The surface that the binder covered had a helical stretch of the target and several loops beside it. The helix offered small side chains, an aspartate and a methionine, while the loops brought aromatic rings, glutamates and exposed backbone. The target was an SRPBCC domain-containing protein from Bacteroidota, and the binder was a 77-residue minibinder.

The target sequence was: METTDFTFKLLTEKSPEHVFKTIRDVRSWWSGLYNESFTGETHELNDEFSFRAGEGAHYSKQKLIEVIPNKKVVWQITESELSFLEQTDEWVGTKVIFDIAEKDGKTELTFTHQGLTPEIECYDSCAPAWSMYLQDKLLPLLK

The binder started as: ETMIGTYEYNGSIYIFIFTEDEAYAIVIDEDGNTSVYTFDEVKEKAQNDPEFHLVYLFLLAFRRRFRKRLRRRRRRR

The two are predicted to dock like this:
Amino acid sequence: METTDFTFKLLTEKSPEHVFKTIRDVRSWWSGLYNESFTGETHELNDEFSFRAGEGAHYSKQKLIEVIPNKKVVWQITESELSFLEQTDEWVGTKVIFDIAEKDGKTELTFTHQGLTPEIECYDSCAPAWSMYLQDKLLPLLK
Amino acid sequence: ETMIGTYEYNGSIYIFIFTEDEAYAIVIDEDGNTSVYTFDEVKEKAQNDPEFHLVYLFLLAFRRRFRKRLRRRRRRR
């Protein structure tokens, strides 16, 4: 049986446009937990940023490869060095996908990390980190 | 066949102990209180506690080093 990619859903009264602007300001929500630092840009197609966190536990670099205003944002991981993994570059080639849709008069944001499945080493450590960021940092920006 | 690692974070001391069959952490907080967690208990606490999540990542890094050491020793046999 194939297991699914890590997925996290949020509902908000905010507009699709508000959600679209918020999620592209990556520094505003992917921060505040592990002494994170950023270099680069996160707003326009082909922008790239590097991310470091956890006293050297995490390094990754991402490229914004798809932008559909108010509907979709896709980042491709182009570099990773996750020091706690046997395969430190395990994130390379995976994608972080945001889908924005209207649902029952609200906006539904679906976060998917394509390639982050329970079979890969990172899942047990990376999925909880995503959940904490999305719930404790991103969701408050959408309330 | 035992490997011991130590990590200090935010005033607490974490002692990681790895044997061929088990891994666990001893945590000594700022006040000297001692708690013992199995690998699975650290993993469970890491689910919604950022501080323990970072501890879990270092626990994984030390486990990886231990497993590499064991593979070297078995190859020599």
């Amino acid at each position: 049986m194939e297991t699914t990619d890590f997925t996290f859903k949020l509902l908000t009264e905010k507009s699709p446009e508000h959600v679209f602007k918020t999620i592209r300001d990556v520094r505003s929500w992917w921060s505040g937990l592990y002494n994170e630092s950023f270099t680069g840009e996160t707003h326009e197609l082909n922008d790239e940023f590097s991310f470091r966190a956890g006293e050297g536990a995490h390094y990754s670099k991402q490229k914004l490869i798809e932008v559909i205003p108010n509907k979709k944002v896709v980042w491709q991981i182009t570099e990773s060095e996750l020091s706690f993994l046997e395969q430190t570059d395990e994130w390379v080639g995976t994608k972080v996908i945001f889908d924005i849709a209207e649902k029952d008069g609200k906006t539904e944001l679906t976060f998917t990390h394509q390639g982050l499945t329970p079979e890969i080493e990172c899942y047990d450590s990376c999925a909880p980190a995503w959940s904490m960021y999305l719930q404790d940092k991103l969701l408050p920006l959408l309330k | 066949e035992t490997m011991i690692g130590t990590y200090e974070y935010n005033g607490s001391i974490y002692i990681f102990i790895f044997t061929e069959d088990e891994a666990y952490a001893i945590v000594i907080d700022e006040d000297g209180n001692t708690s013992v967690y199995t690998f699975d208990e650290v993993k469970e606490k890491a689910q919604n506690d950022p501080e323990f999540h970072l501890v879990y990542l270092f626990l994984l890094a030390f486990r990886r080093r231990f497993r590499k050491r064991l593979r070297r020793r078995r190859r020599r046999r």

Every structure and binding effect described here was predicted by a model, so none should be taken as an experimental result.

At the outset, the binder's first helix placed K43 against target D124 and Q47 against target P128. Its second helix made the remaining contacts, running from P50, beside target L33, Y34 and M132, past target F84 to R71, which paired with target E86. Each step introduced one or more mutations into the template, meaning the best design so far.

We begin with A46E, in the binder's first helix, which ranked about the same as the template. The alanine had only grazed target P128 and M132, and the glutamate brushed D124 and M132 just as lightly. Salt bridges from binder K43 to target D124 and from binder R71 to target E86 disappeared, with no evident net cost. The alanine stayed.

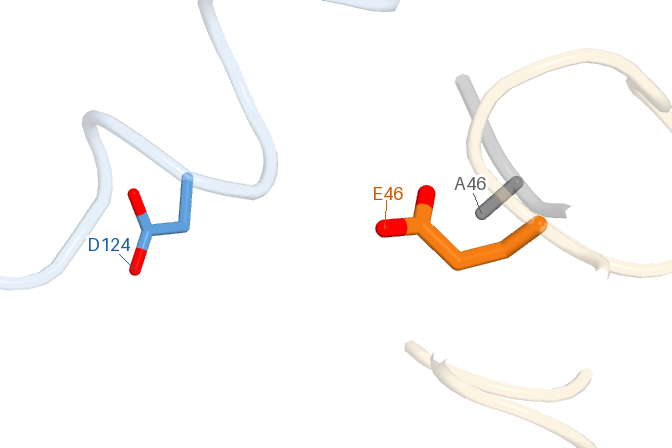
Binder mutation A46E is shown beside target D124, with the old side chain in gray, the new one in orange and the target in blue. Throughout, dashed lines are the polar contacts of just the one model drawn; the discussion ignores those that don't recur across predictions.

L57V, in the second helix, left predicted binding essentially unchanged. Leucine and the shorter valine both rested against target F84, so either could supply a hydrophobic partner for that ring. Elsewhere, binder Y9 gained contacts with target N35 and E55, and binder R64 formed a salt bridge with target E86. These additions brought no overall advantage, and the template was kept.

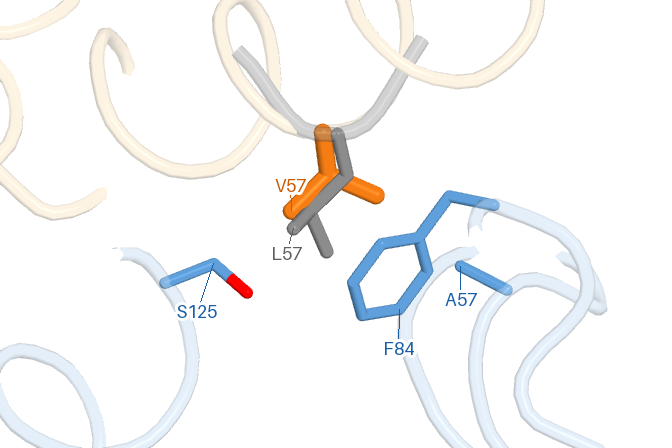
Binder mutation L57V is shown with target A57, F84 and S125.

With Q47Y, back in the first helix, the design was expected to be a weaker binder. Glutamine had lain against target P128, but with tyrosine the binder could not be placed reliably, leaving no new contacts to inspect. Perhaps the rigid ring did not fit where a slender, flexible side chain had. Glutamine was retained.

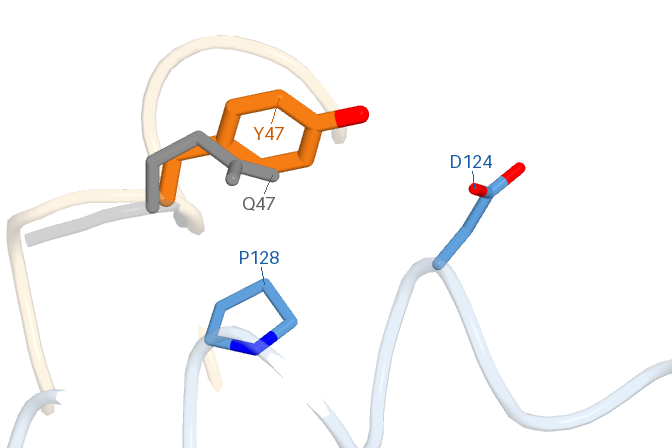
Binder mutation Q47Y is shown near target D124 and P128.

The next step, I4T in the binder's first strand, made no real difference to the ranking. Neither isoleucine nor the more polar threonine kept up any contact with the target, and the mutation was set aside.

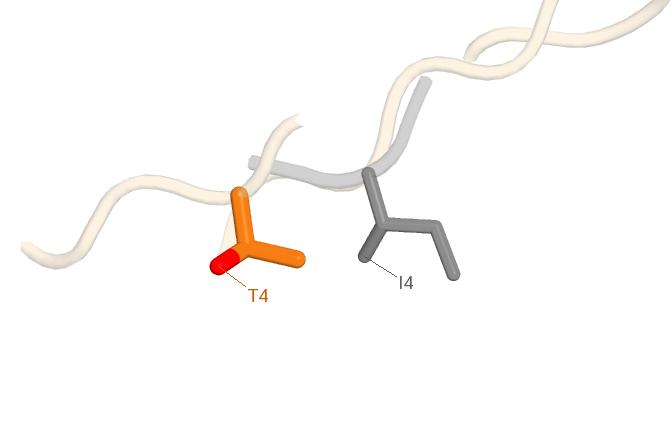
Binder mutation I4T is shown, with no target residue near enough to draw.

Then came Y56F in the second helix, and the modelled interface improved. Both rings lay against target S125, so the contacts alone did not explain the gain. Phenylalanine is tyrosine without the hydroxyl, and one possible reading is that this polar group had been costly to shield from water while finding no hydrogen-bond partner on the target. This design became the template.

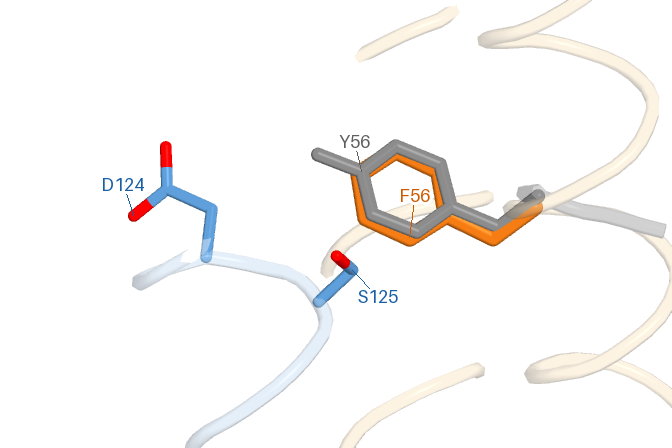
Binder mutation Y56F is shown against target D124 and S125.

H53N and R64K arrived together, both in the second helix, and the pair was expected to enhance affinity. Histidine had hydrogen-bonded to target Y34 and the S125 backbone while leaning on Y34, A129 and M132. The smaller asparagine kept only the S125 bond and the M132 contact, and the backbone of binder P50 now bonded to target Y34.

At binder position 64, lysine preserved the hydrogen bonds that arginine had been making to the backbone of target S83 and L85, stayed against E86 and added packing on L85. The salt bridge between binder R71 and target E86 was lost. The smaller residues may have let the helix settle more comfortably, but neither could be credited separately. Both were carried forward.

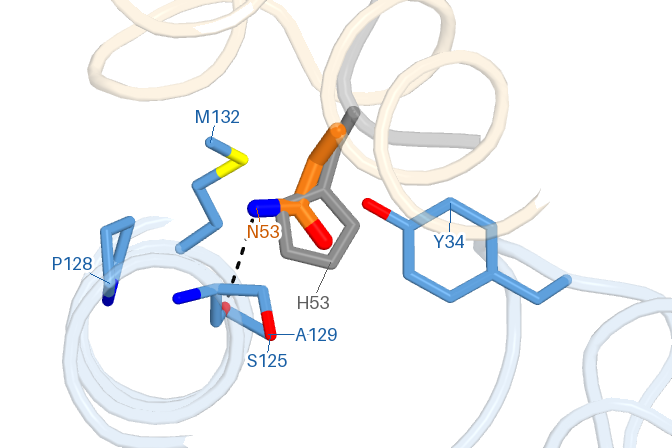
Binder mutation H53N is shown among target Y34, S125, P128, A129 and M132.

L57V was tried again on this template, and it ranked better. Here the leucine had been touching target A57 as well as F84. Valine touched only F84, and binder R71 regained its salt bridge with target E86. Since the same mutation had been neutral earlier, its value apparently depended on the intervening changes at binder positions 53, 56 and 64, which may have left less room for leucine. Valine joined the template.

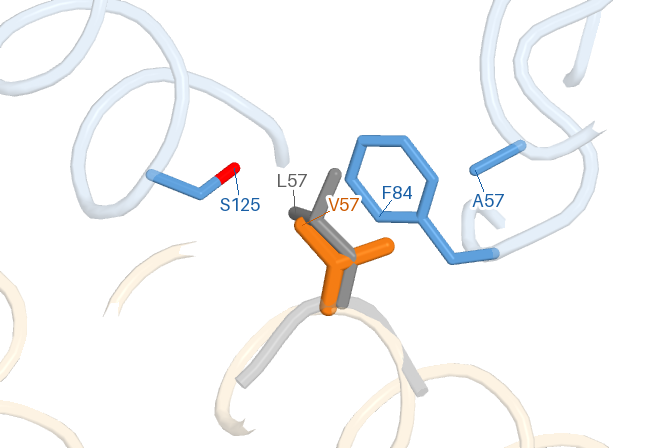
Target A57, F84 and S125 are drawn around binder mutation L57V.

Y9F, in the first strand, was expected to leave affinity much as it was. Tyrosine had rested on target E55, whereas phenylalanine found no lasting contact, and the bridge from binder R71 to target E86 dropped out again. Neither interaction seemed to matter much by this comparison. The template kept its tyrosine.

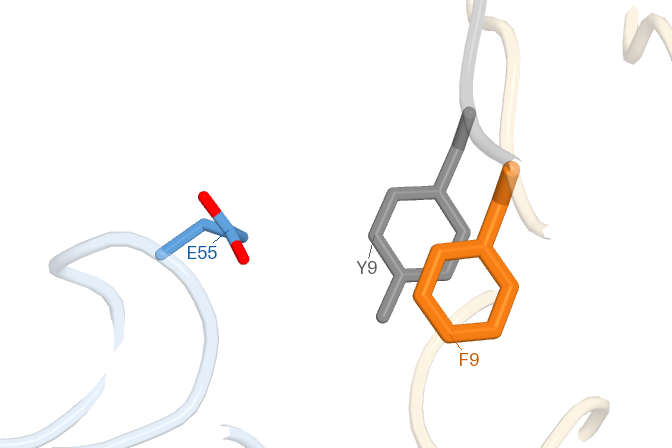
Binder mutation Y9F is shown beside target E55.

After R73L, toward the far end of the second helix, the modelled interface was neither better nor worse. The target had acidic residues on offer, but this arginine had not been steadily paired with any, and leucine did not engage the target either. The mutation was not adopted.

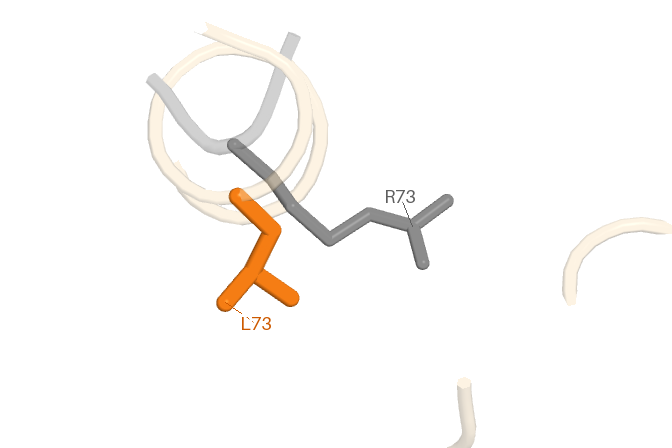
Binder mutation R73L is shown, with no target residue within drawing range.

The following step combined Y9F with E30P, in a binder loop, and ranked about level with the template. The contact between binder position 9 and target E55 was lost as before, while position 30 held no stable contact as either residue. Proline can stiffen a loop, but any such effect brought no visible benefit, and neither mutation was kept.

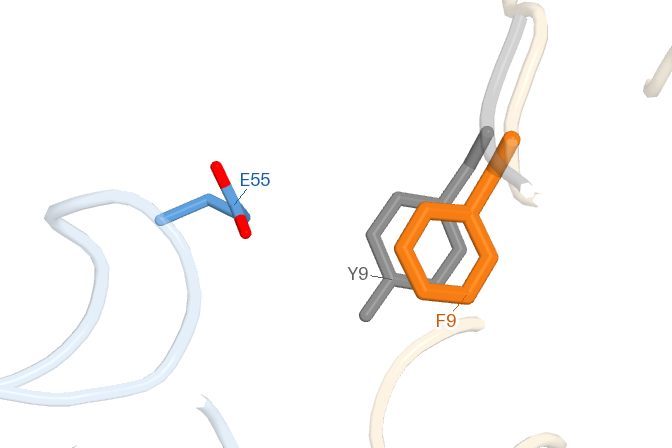
Binder mutation Y9F is drawn with target E55.

F58R put a positive charge on the second helix, and the design was expected to bind about as well as before. Phenylalanine had only skimmed target G54. Arginine hydrogen-bonded to that residue's backbone and formed a salt bridge with target E55, while binder L54 lost its packing on G54. The new polar interactions may have merely offset that loss and the cost of taking charged groups out of water. The template did not change.

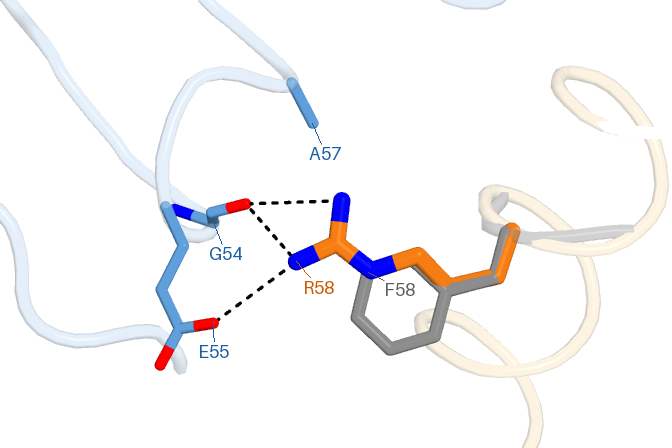
Binder mutation F58R is shown with target G54, E55 and A57.

The ranking also held steady for K45L, in the first helix. Although it lay between binder K43 and Q47 in sequence, this position made no persistent contact with the target as lysine or as leucine. The added hydrophobic surface had no partner there, and lysine remained.

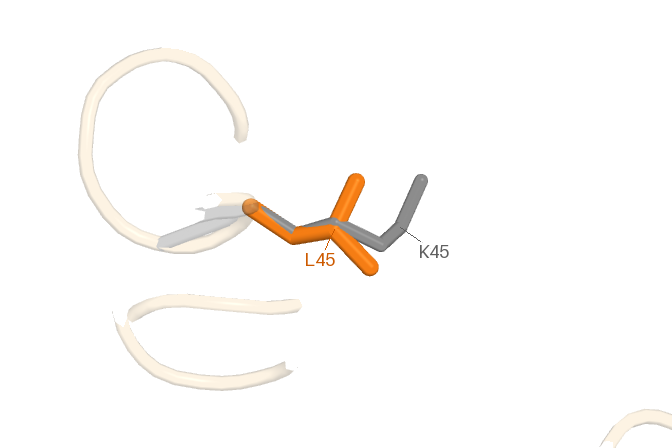
Binder mutation K45L is shown, with the target too distant to draw.

E8T, in the first strand, had no appreciable effect on predicted affinity. Threonine generally suits a strand, and removing a negative charge might seem helpful against an acidic surface. Neither residue was in regular contact with the target, however, and the template stood.

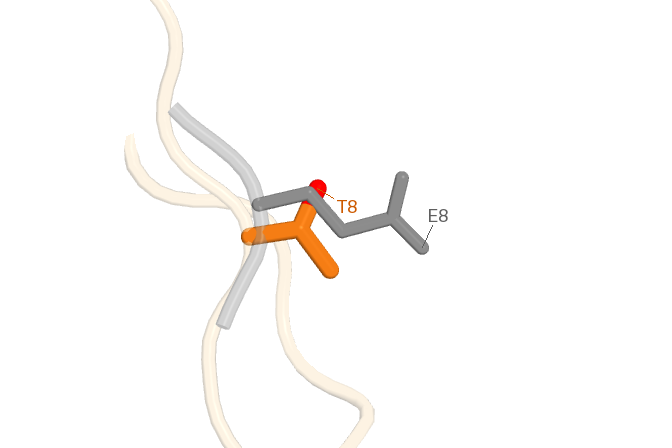
Binder mutation E8T is shown, with no target residue close by.

Next, T34V in the fourth strand was paired with R63K in the second helix, and the modelled interface deteriorated. Binder position 34 had no settled contact before or after. R63, however, had formed a salt bridge with target E121, which lysine did not maintain despite carrying the same charge. Arginine's longer reach and broader charged group plausibly mattered, although an effect of T34V on the binder's fold could not be excluded. Both mutations were dropped.

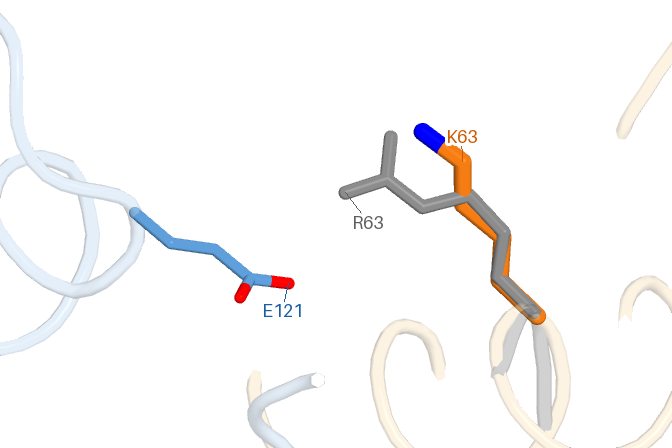
Binder mutation R63K is shown beside target E121.

Y9F and R73L were then applied together, with little change in rank. As in their separate steps, phenylalanine gave up the contact with target E55, and binder position 73 stayed out of the interface. Combining these neutral mutations uncovered no hidden benefit, so the template was left alone.

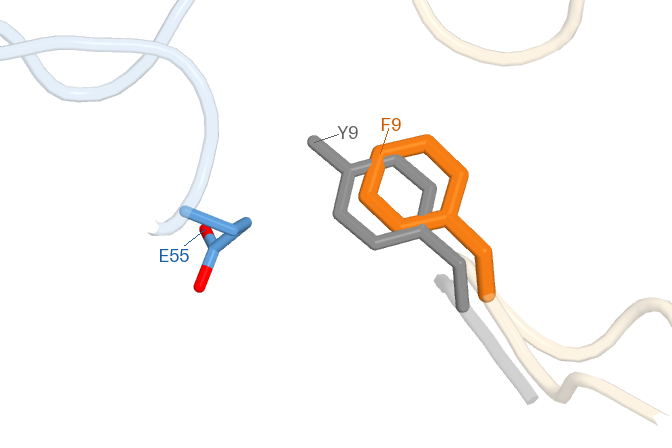
Target E55 is drawn next to binder mutation Y9F.

F66L, in the second helix, was expected to reduce affinity. Neither phenylalanine nor leucine consistently touched the target, so the interface contacts offered no explanation. The ring might have supported the binder's own structure, but that remained a guess. Phenylalanine was retained.

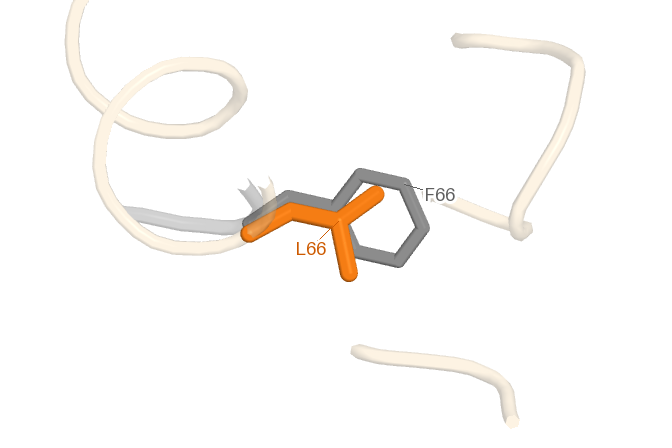
Binder mutation F66L is shown, with no target residue close enough to include.

With K64H, on the same helix, the design ranked worse. Lysine had reached the backbone of target S83 and L85 and lain along L85 and E86. Histidine engaged only E86, by packing and a hydrogen bond, and a new bond from binder Q47 to the backbone of target D124 did not make up the difference. Because arginine and lysine had both bonded to the loop backbone, the site appeared to favor a long, flexible, positively charged donor. Lysine stayed.

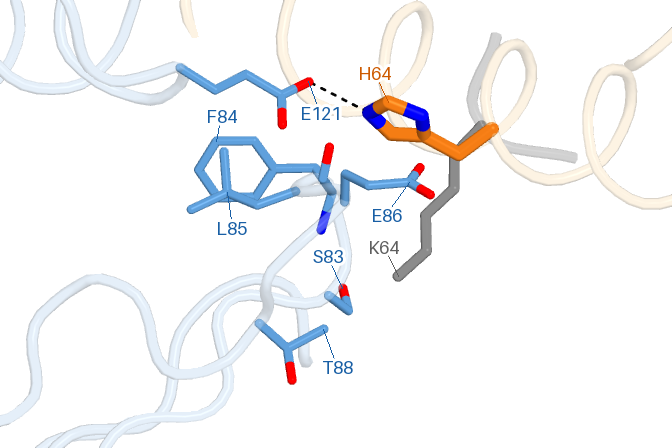
Binder mutation K64H is shown with target S83, F84, L85, E86, T88 and E121.

N53V, also in the second helix, gave what was expected to be a weaker binder. Valine packed against target Y34 and M132, but its side chain could not make asparagine's hydrogen bond to the S125 backbone. Binder P50 also lost its packing on target L33 and Y34, as did binder L54 on target G54. Histidine and asparagine had both supplied the S125 bond, suggesting that it helped position this end of the helix. The template kept asparagine.

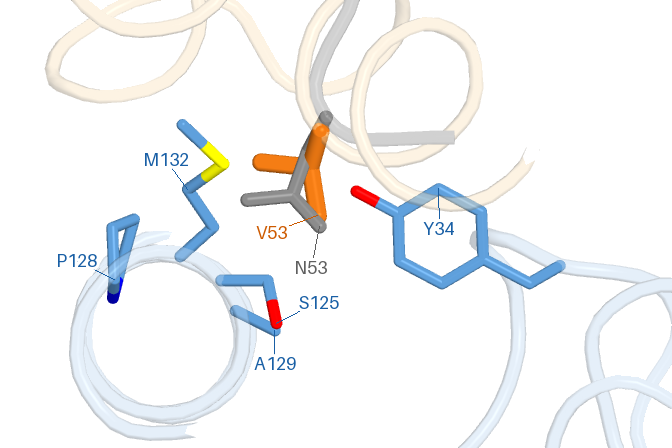
Binder mutation N53V is shown among target Y34, S125, P128, A129 and M132.

A46I, in the first helix, ranked far worse. Alanine had made only glancing contact with target P128 and M132, and with isoleucine no dependable arrangement of the complex emerged. Size alone was an unlikely cause, since glutamate had been tolerated here, albeit on an earlier template. Glutamate can bend away from a tight spot, whereas isoleucine branches close to the backbone and may have crowded the target or strained the helix. The mutation was discarded.

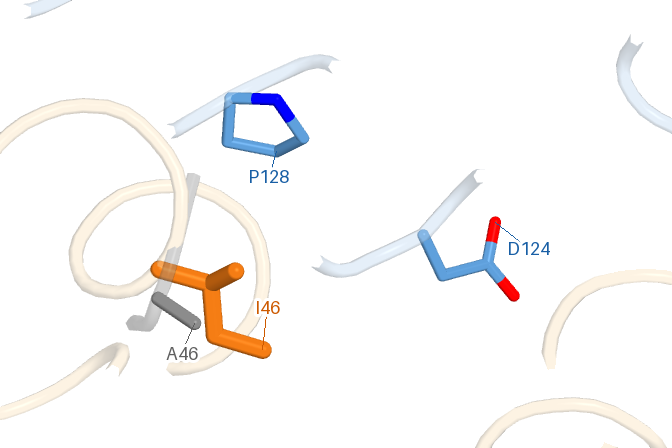
Binder mutation A46I is shown near target D124 and P128.

The best design overall therefore carried H53N, Y56F, L57V and R64K, all in the second helix. It ranked far better than the starting design, and its interface was predicted with confidence.

Its sequence was: ETMIGTYEYNGSIYIFIFTEDEAYAIVIDEDGNTSVYTFDEVKEKAQNDPEFNLVFVFLLAFRKRFRKRLRRRRRRR

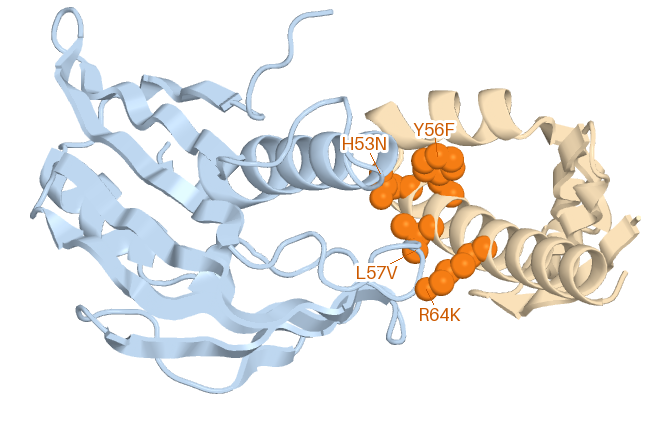
The whole final complex is shown with the target in pale blue, the binder in pale orange and the side chains that differ from the start as orange spheres.

So what did this target want from a binder? The predictions favored a helix that combined compact hydrophobic packing with hydrogen bonds to the target's backbone. Binder P50 and L54 covered the patch around target Y34, while binder V57, L60 and A61 gathered around target F84. Phenylalanine was preferred to tyrosine at binder position 56, against target D124 and S125, and valine was preferred to leucine at 57 only after other positions on the helix had changed.

Among the binder's polar positions, the predictions favored a hydrogen-bonding residue such as asparagine at 53 for the backbone of target S125, a long cationic donor such as lysine at 64 for the backbone of target S83 and L85, and probably arginine at 63 for target E121. On the binder's first helix, K43 and Q47 met target D124 and P128, with alanine sufficient at 46.

The binder changes that the predictions argued against were isoleucine at 46 above all, along with tyrosine at 47, valine at 53, histidine at 64 and, for unclear reasons, leucine at 66. Contacts with target E55 and salt bridges to target E86 could come or go with little change in rank, so the predictions favored a well-fitted helix that kept its bonds to the target's backbone over one that simply added charge pairs.